# Designing a nanobody against a PqqD family protein

The target is an HPr-rel-A system PqqD family protein from Alphaproteobacteria.

Target sequence: MLRQAQHERGGGGRYVAAAADTLRIAPLDTLTAIYHRASGITHIVDSPVPELLEALSEPRSLSDLLGQLATDYDLTDADPAALTERLAELEAAGLVSRV

Starting nanobody, numbered sequentially along the chain: EVQLLESGGGEVQPGGSLRLSCAASGFTFSRRSMSWYRQAPGKQREWVSTIGVLGIKSYAESVKGRFTISRDNAKNTLYLQMSSLRAEDTAVYYCATTGTDSIILTLDEYGYWGQGTLVTVKP

Here is the predicted structure of the unmutated complex.
């Protein structure tokens, strides 16, 4: 009856990558090819897609994800708006979902 | 329209340092990943380093710990700080980017290159 998913999307939601066993990942020069078994689509992706998918192997909020990336990659001024935009691209492609 | 112009190459002794620059125009610099490649005489072009739109850096194993990639989005400029240079680093160095502001690409959007700058490490 209640729309609990809408409340979670409003700010406290978490992101998670498509399950690792649903992806086949291969290098393509400096880019990465990702075959997504669930969609049957192969994507050619750039940084930071591989790094995001790795960090999102567990569900994380936007703020937790940003903190994890900053720690793992020595980012001092990571832009939350840039991260949000990139997550939206990955969500539209089915490589990331909200939980 | 993508325009990339490398500079800063030159002759240097082994163990020396150089900083390469790449001036970029014709695209939104801050929304694209930027890379360095190099090509030594008689060899295939090889990847050196990439810096992504969030600032995540990656390096070829042969240059890790000696080269540092960076970008200045306000100046539309990519840099490569090279130190502890070796004879094997002698090459023409190329700046490269993609043809789209998206991190999901087609192959047609890959491989935009500058004209290169020569780095010579004297024996």
């Amino acid at each position: 009856m209640l729309r609990q998913a809408q409340h979670e999307r409003g700010g406290g939601g978490r992101y998670v990558a498509a399950a690792a066993d649903t992806l086949r990942i291969a290098p393509l020069d400096t880019l990465t090819a990702i075959y997504h078994r669930a969609s049957g689509i192969t994507h050619i992706v750039d940084s930071p897609v591989p790094e995001l998918l790795e960090a999102l192997s567990e569900p994380r909020s936007l703020s937790d994800l940003l903190g994890q990336l900053a720690t793992d990659y020595d980012l001092t001024d990571a832009d939350p708006a840039a991260l949000t935009e990139r997550l939206a691209e990955l969500e539209a492609a089915g490589l990331v979902s909200r939980v | 329209e993508v325009q990339l112009l490398e500079s800063g190459g030159g002759e240097v002794q082994p163990g020396g340092s150089l900083r390469l620059s790449c001036a970029a125009s014709g695209f939104t610099f801050s929304r694209r990943s930027m890379s360095w490649y190099r090509q030594a005489p008689g060899k295939q072009r090889e990847w050196v380093s990439t810096i992504g739109v969030l600032g995540i850096k990656s390096y070829a194993e042969s240059v890790k710990g000696r080269f540092t990639i960076s970008r200045d989005n306000a100046k539309n400029t990519l840099y490569l700080q090279m130190s502890s240079l070796r004879a094997e680093d002698t090459a023409v160095y190329y700046c490269a980017t993609t043809g789209t502001d998206s991190i999901i690409l087609t192959l047609d959007e890959y491989g935009y290159w500058g004209q290169g700058t020569l780095v010579t490490v004297k024996p």

All complexes here are computed models, and all binding outcomes are predictions rather than measurements.

## Contacts across the three CDR loops

Problem: Binder R31, in CDR1, forms a salt bridge with target E85 and lies near the like charge of target R86. Binder L54, in CDR2, rests against target P48, A82 and L83. Is the R31Y, L54T design a gain, a loss or neutral for predicted binding?

Solution: A large loss, so the starting sequence remains the working design. The model finds no reliable placement for the nanobody. Removing a salt bridge and putting polar threonine on a hydrophobic patch could both hurt, but their effects cannot be separated.

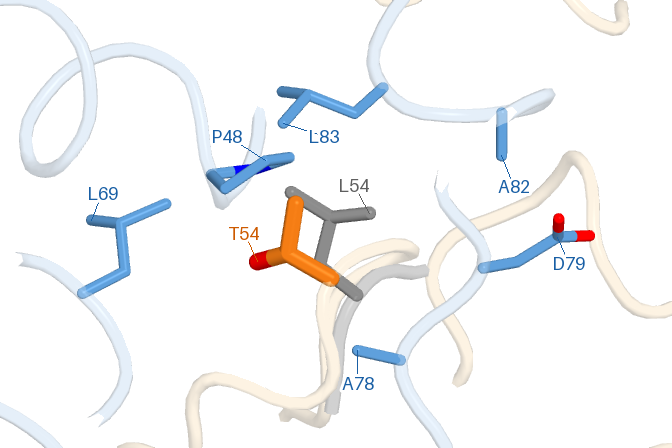
L54T is shown near target P48, A82 and L83, with the old side chain gray, the new one orange and target residues blue. Dashes in these pictures mark polar contacts in a single prediction; the text follows the consensus of the predictions, so the two can differ.

Problem: Binder D101, in CDR3, makes a backbone hydrogen bond to target R86. Is D101G predicted to favour binding or disfavour it?

Solution: It disfavours it strongly. Glycine keeps the bond, and binder K57 gains a salt bridge with target D74, but binder I103 loses its backbone pairing with target D46 and its contact with target P48. Glycine may make the loop too flexible, and the lost negative charge may have suited the nearby arginine.

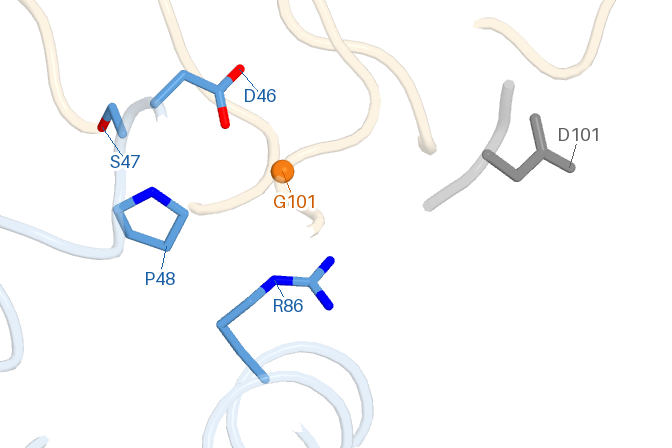
D101G is shown near target D46, P48 and R86, with the old binder laid onto the new pose.

Problem: Binder K57, in CDR2, has no lasting target contact, while I104, in CDR3, only grazes target H43, I44, V45, E89, L90 and A93. Is the joint effect of K57R and I104L on computed affinity enhancing, neutral or detrimental?

Solution: Enhancing, and both replacements enter the working design. R57 lies against target D74, forming a salt bridge and a backbone-to-backbone hydrogen bond, and L104 settles on target H43. These gains seem to outweigh lost contacts with target R86 and D46, though neither replacement can be credited alone.

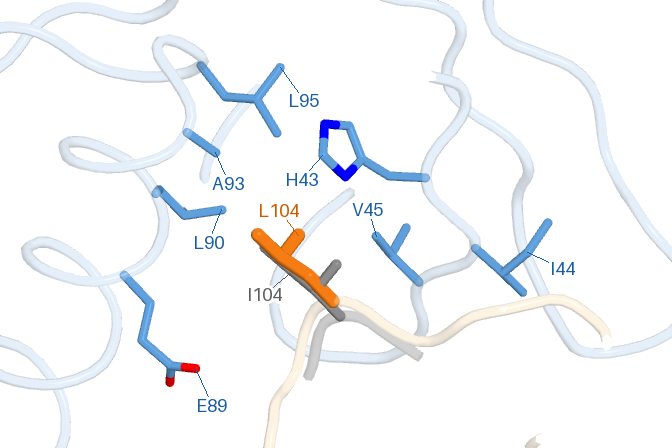
I104L is shown among target H43, V45, L90, A93 and L95.

## CDR2 and the patch around target P48

Problem: Binder L54 sits against target P48 and the helix residues A82 and L83. With L54W, is the nanobody expected to hold onto the target as well as before?

Solution: No, far less well. No trustworthy pose emerges, so there are no new contacts to inspect. Tryptophan's rigid double ring is probably too large for this patch.

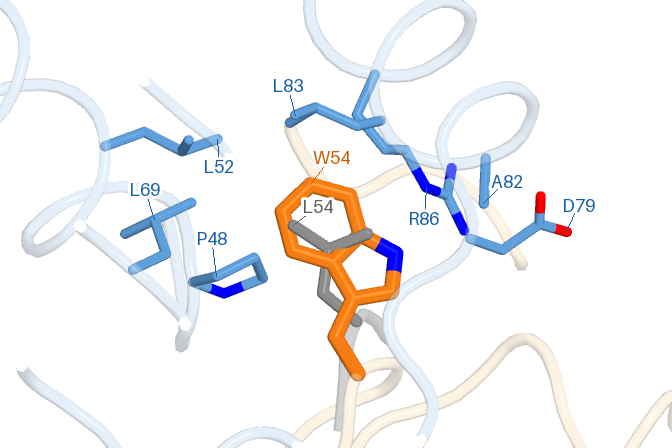
L54W is shown near target P48, L52, A82 and L83.

Problem: L54F puts a single aromatic ring in place of the same leucine, against target P48, A82 and L83. Is it predicted to be affinity-enhancing, affinity-reducing or affinity-neutral?

Solution: Affinity-reducing. F54 keeps those partners and reaches target L75 and A78, but binder R57 loses its packing and backbone bond with target D74. The ring may make room for itself by shifting CDR2 at that residue's expense.

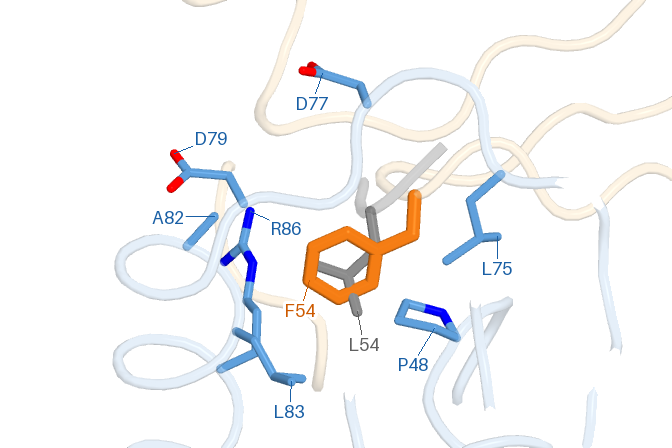
L54F is shown near target P48, L75, A82 and L83.

## CDR3 and the helix around target E89

Problem: Binder S102 hydrogen-bonds to target E89, and binder L104 leans on target H43. Label the S102N, L104I design as a gain, a loss or neutral for modelled binding.

Solution: A loss. N102 only brushes target E89, while I104 contacts target H43 and V45. The missing hydrogen bond is a plausible cause, but the return to isoleucine may also contribute.

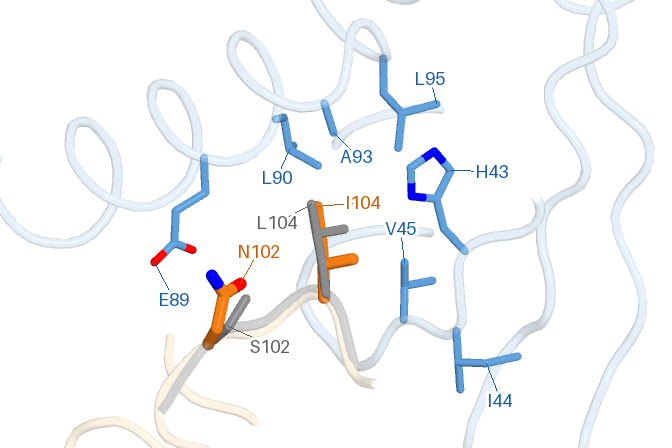
S102N and L104I are shown with target H43, V45, E89 and L90.

Problem: Binder I103 nestles among target V49, R86 and L90. Does I103L favour predicted binding or disfavour it?

Solution: Neither, it seems, and the working design keeps isoleucine. L103 retains those partners and adds packing and a backbone hydrogen bond with target E89. The site appears to accept either shape of this medium-sized hydrophobic side chain.

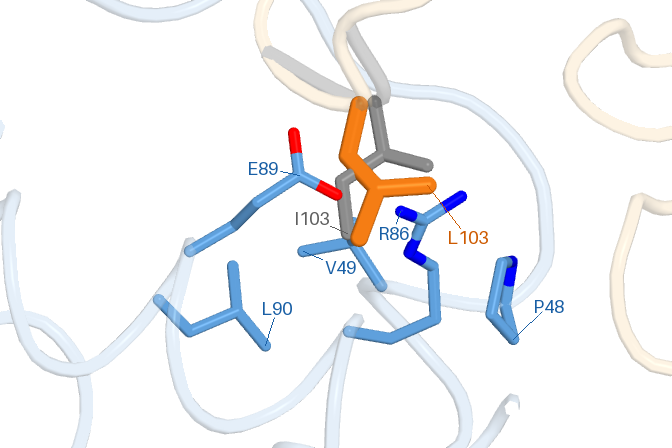
I103L is shown among target V49, R86, E89 and L90.

## The target loops around D74 and D46

Problem: Binder R57 engages target D74 through packing, a salt bridge and a backbone bond, and binder L107, in CDR3, touches target L28 and I44. Classify the effect of R57K with L107V on predicted affinity: enhancing, neutral or detrimental?

Solution: About neutral, and neither is carried forward. K57 has no stable partner and V107 scarcely reaches target I44. New contacts elsewhere may compensate: binder V53 meets target P48 and R86, and binder Y110 hydrogen-bonds to target D46.

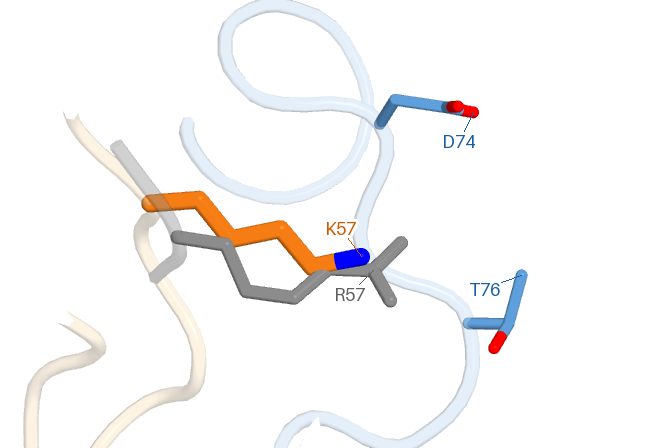
R57K is shown beside target D74 and T76.

Problem: Binder S33, in CDR1, hydrogen-bonds to target D46. In the model, does the S33T design still hold onto the target as well as before?

Solution: No, it holds on less well. T33 keeps the bond, presses against target D46 and adds a hydrogen bond to the backbone of target S47. These contacts do not explain the decline, although the extra methyl group might crowd a polar spot.

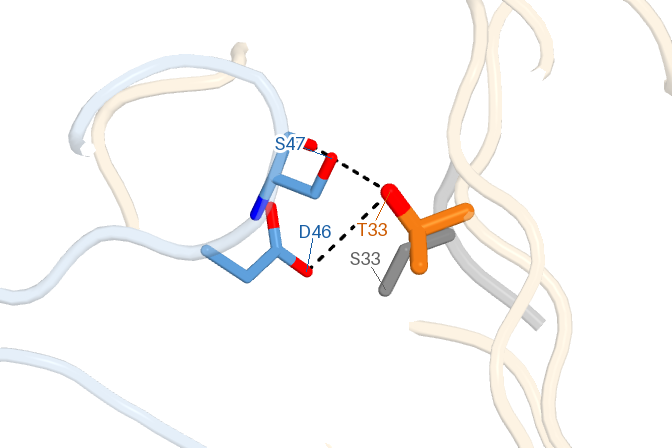
S33T is shown beside target D46 and S47.

Problem: Binder I56, in CDR2, fits against target E51, Y73 and L75. Categorise the prediction for I56Y: affinity-enhancing, affinity-reducing or affinity-neutral.

Solution: Sharply affinity-reducing. The nanobody can no longer be placed with confidence. As at binder position 54, an aromatic ring probably overfills a space suited to an aliphatic side chain.

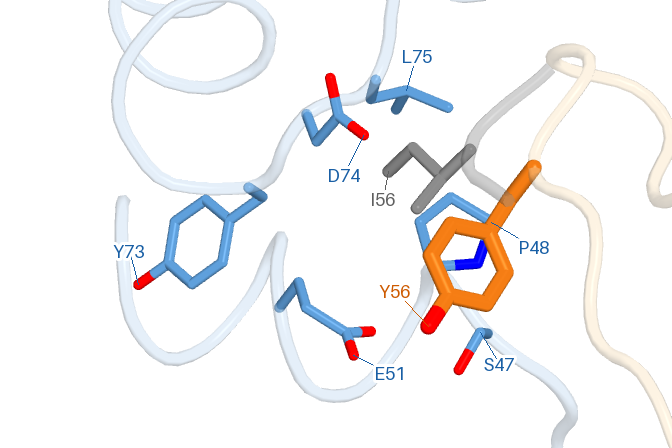
I56Y is shown near target E51, Y73 and L75.

## CDR3 and the strand around target I44

Problem: Binder L104 rests on target H43. Is L104Y a gain, a loss or neutral for computed binding?

Solution: A loss. Y104 still contacts target H43, but neighbouring binder L105 no longer packs against target I44. The larger ring may disturb how CDR3 lies along the strand.

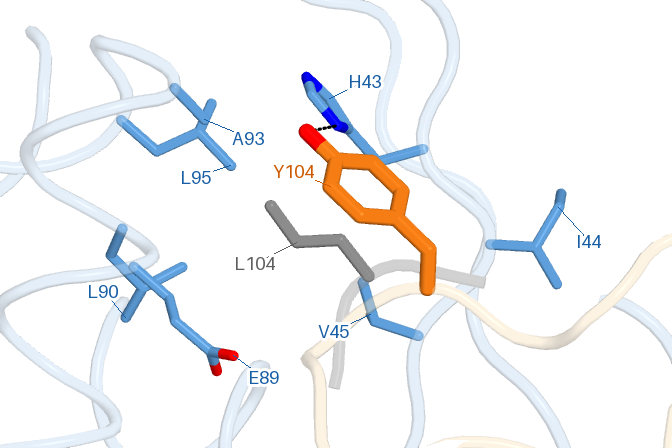
L104Y is shown near target H43, I44, L90 and L95.

Problem: Binder L105 touches target L31 and I44 and pairs with the latter backbone to backbone. Is L105Y expected to favour binding or disfavour it?

Solution: It favours it, and Y105 joins the working design. Tyrosine keeps the backbone bond, lies along target I44, V45 and D46, and hydrogen-bonds to that aspartate. Binder L104 also reaches target L90 and L95. The added polar bond and the neighbour's closer fit may both help.

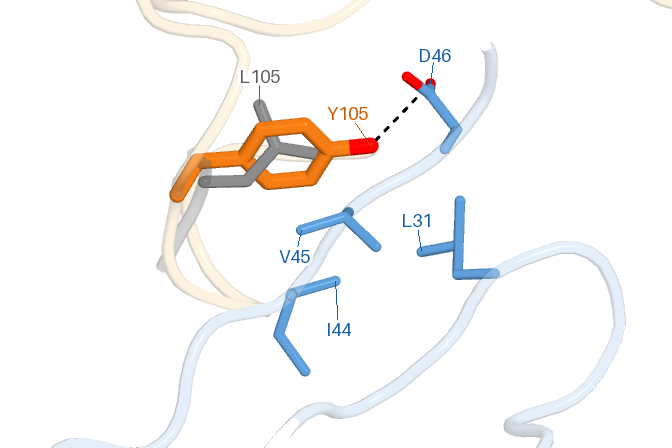
L105Y is shown with target L31, I44, V45 and D46.

Problem: Binder Y105 now spans target I44 to D46, with a hydrogen bond at each end. Classify the effect of Y105E on modelled affinity: enhancing, neutral or detrimental?

Solution: Detrimental. E105 loses the backbone pairing and hardly meets target I44, and binder L104 lets go of target L95. Repulsion between glutamate and target D46 may push the loop off the strand.

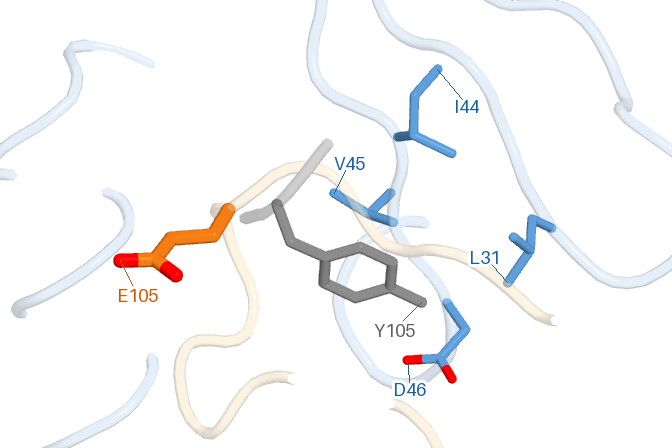
Y105E is shown with target L31, I44, V45 and D46.

Problem: In the working design, binder I103 is tucked against target V49, R86, E89 and L90. Is the I103N design predicted to hold on as well as before?

Solution: No, it holds on less well. N103 stays against target V49 and hydrogen-bonds to target D46, S47, R86 and E89, but loses its packing on the helix. The new bonds probably fail to repay the lost hydrophobic contact and the cost of taking an amide out of water.

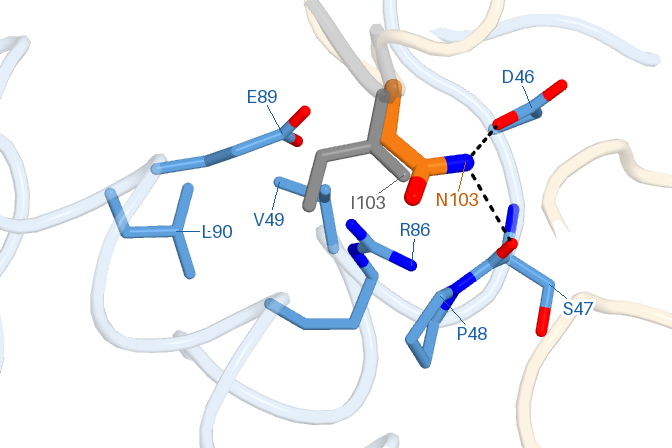
I103N is shown among target D46, S47, V49, R86, E89 and L90.

Problem: In CDR3, binder T100 makes no consistent target contact, and binder L107 touches target L28. Is T100S with L107V expected to be affinity-enhancing, affinity-reducing or affinity-neutral?

Solution: Affinity-reducing. S100 likewise has no steady partner, and V107 contacts target I44 instead of L28. Valine's shorter reach or a change in loop shape could be responsible, but neither replacement is tested alone.

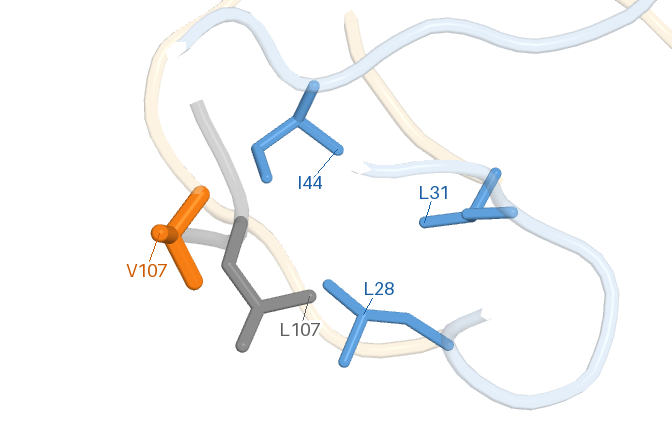
L107V is shown near target L28, L31 and I44.

Problem: Binder Y105 covers target I44, V45 and D46, pairing backbones with the first and hydrogen-bonding to the last. Label Y105K as a gain, a loss or neutral for predicted binding.

Solution: A gain, and K105 enters the working design. It keeps only the backbone bond with target I44, but binder Y110 now packs against target I44 and V45 and bonds to the former's backbone. Flexible lysine may leave room for that ring, and its positive charge may suit target D46, although no salt bridge appears.

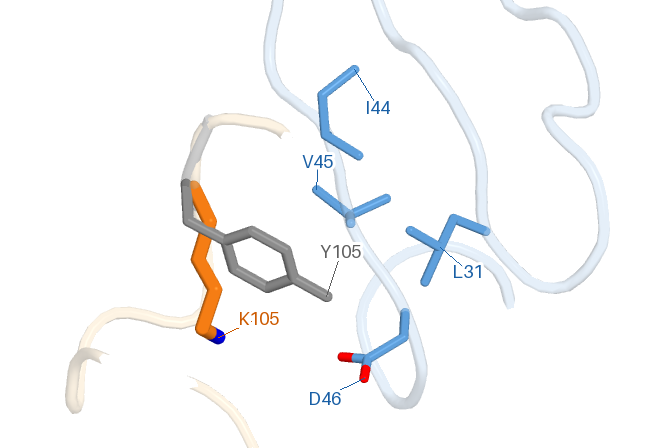
Y105K is shown with target L31, I44, V45 and D46.

## The whole interface

The best design carries K57R, I104L and L105K relative to the start. It is predicted to bind far better than the starting nanobody, and its interface is modelled with confidence.

Final sequence: EVQLLESGGGEVQPGGSLRLSCAASGFTFSRRSMSWYRQAPGKQREWVSTIGVLGIRSYAESVKGRFTISRDNAKNTLYLQMSSLRAEDTAVYYCATTGTDSILKTLDEYGYWGQGTLVTVKP

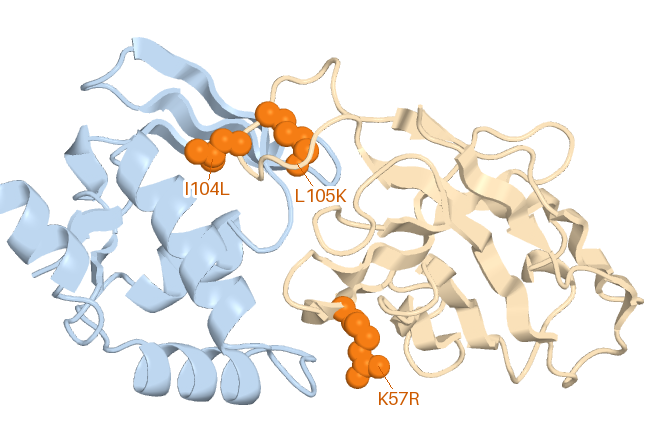
The final complex is shown with the target pale blue, the binder pale orange and the side chains that differ from the start as orange spheres.

The predictions favour medium-sized aliphatic side chains at the binder's hydrophobic contacts. These are L54 against target P48, A82 and L83; I56 against target E51, Y73 and L75; isoleucine or leucine at 103 between target V49 and the R86 helix; and L104 against target H43, L90 and L95.

At binder position 105, they favour a residue that preserves backbone pairing with target I44, with lysine the best of those tried and binder Y110 covering the strand. They also favour keeping the binder's small S33 beside target D46, and aspartate over glycine at 101. Binder R31 and R57 supply salt bridges to target E85 and D74, though neither is tested alone.

The replacements to avoid, by these predictions, are aromatic rings at binder positions 54, 56 and 104, threonine at 33, glycine at 101, asparagine at 103 and glutamate at 105. Several of these add contacts yet lower predicted binding, so a side chain is best judged together with its effect on the rest of its loop.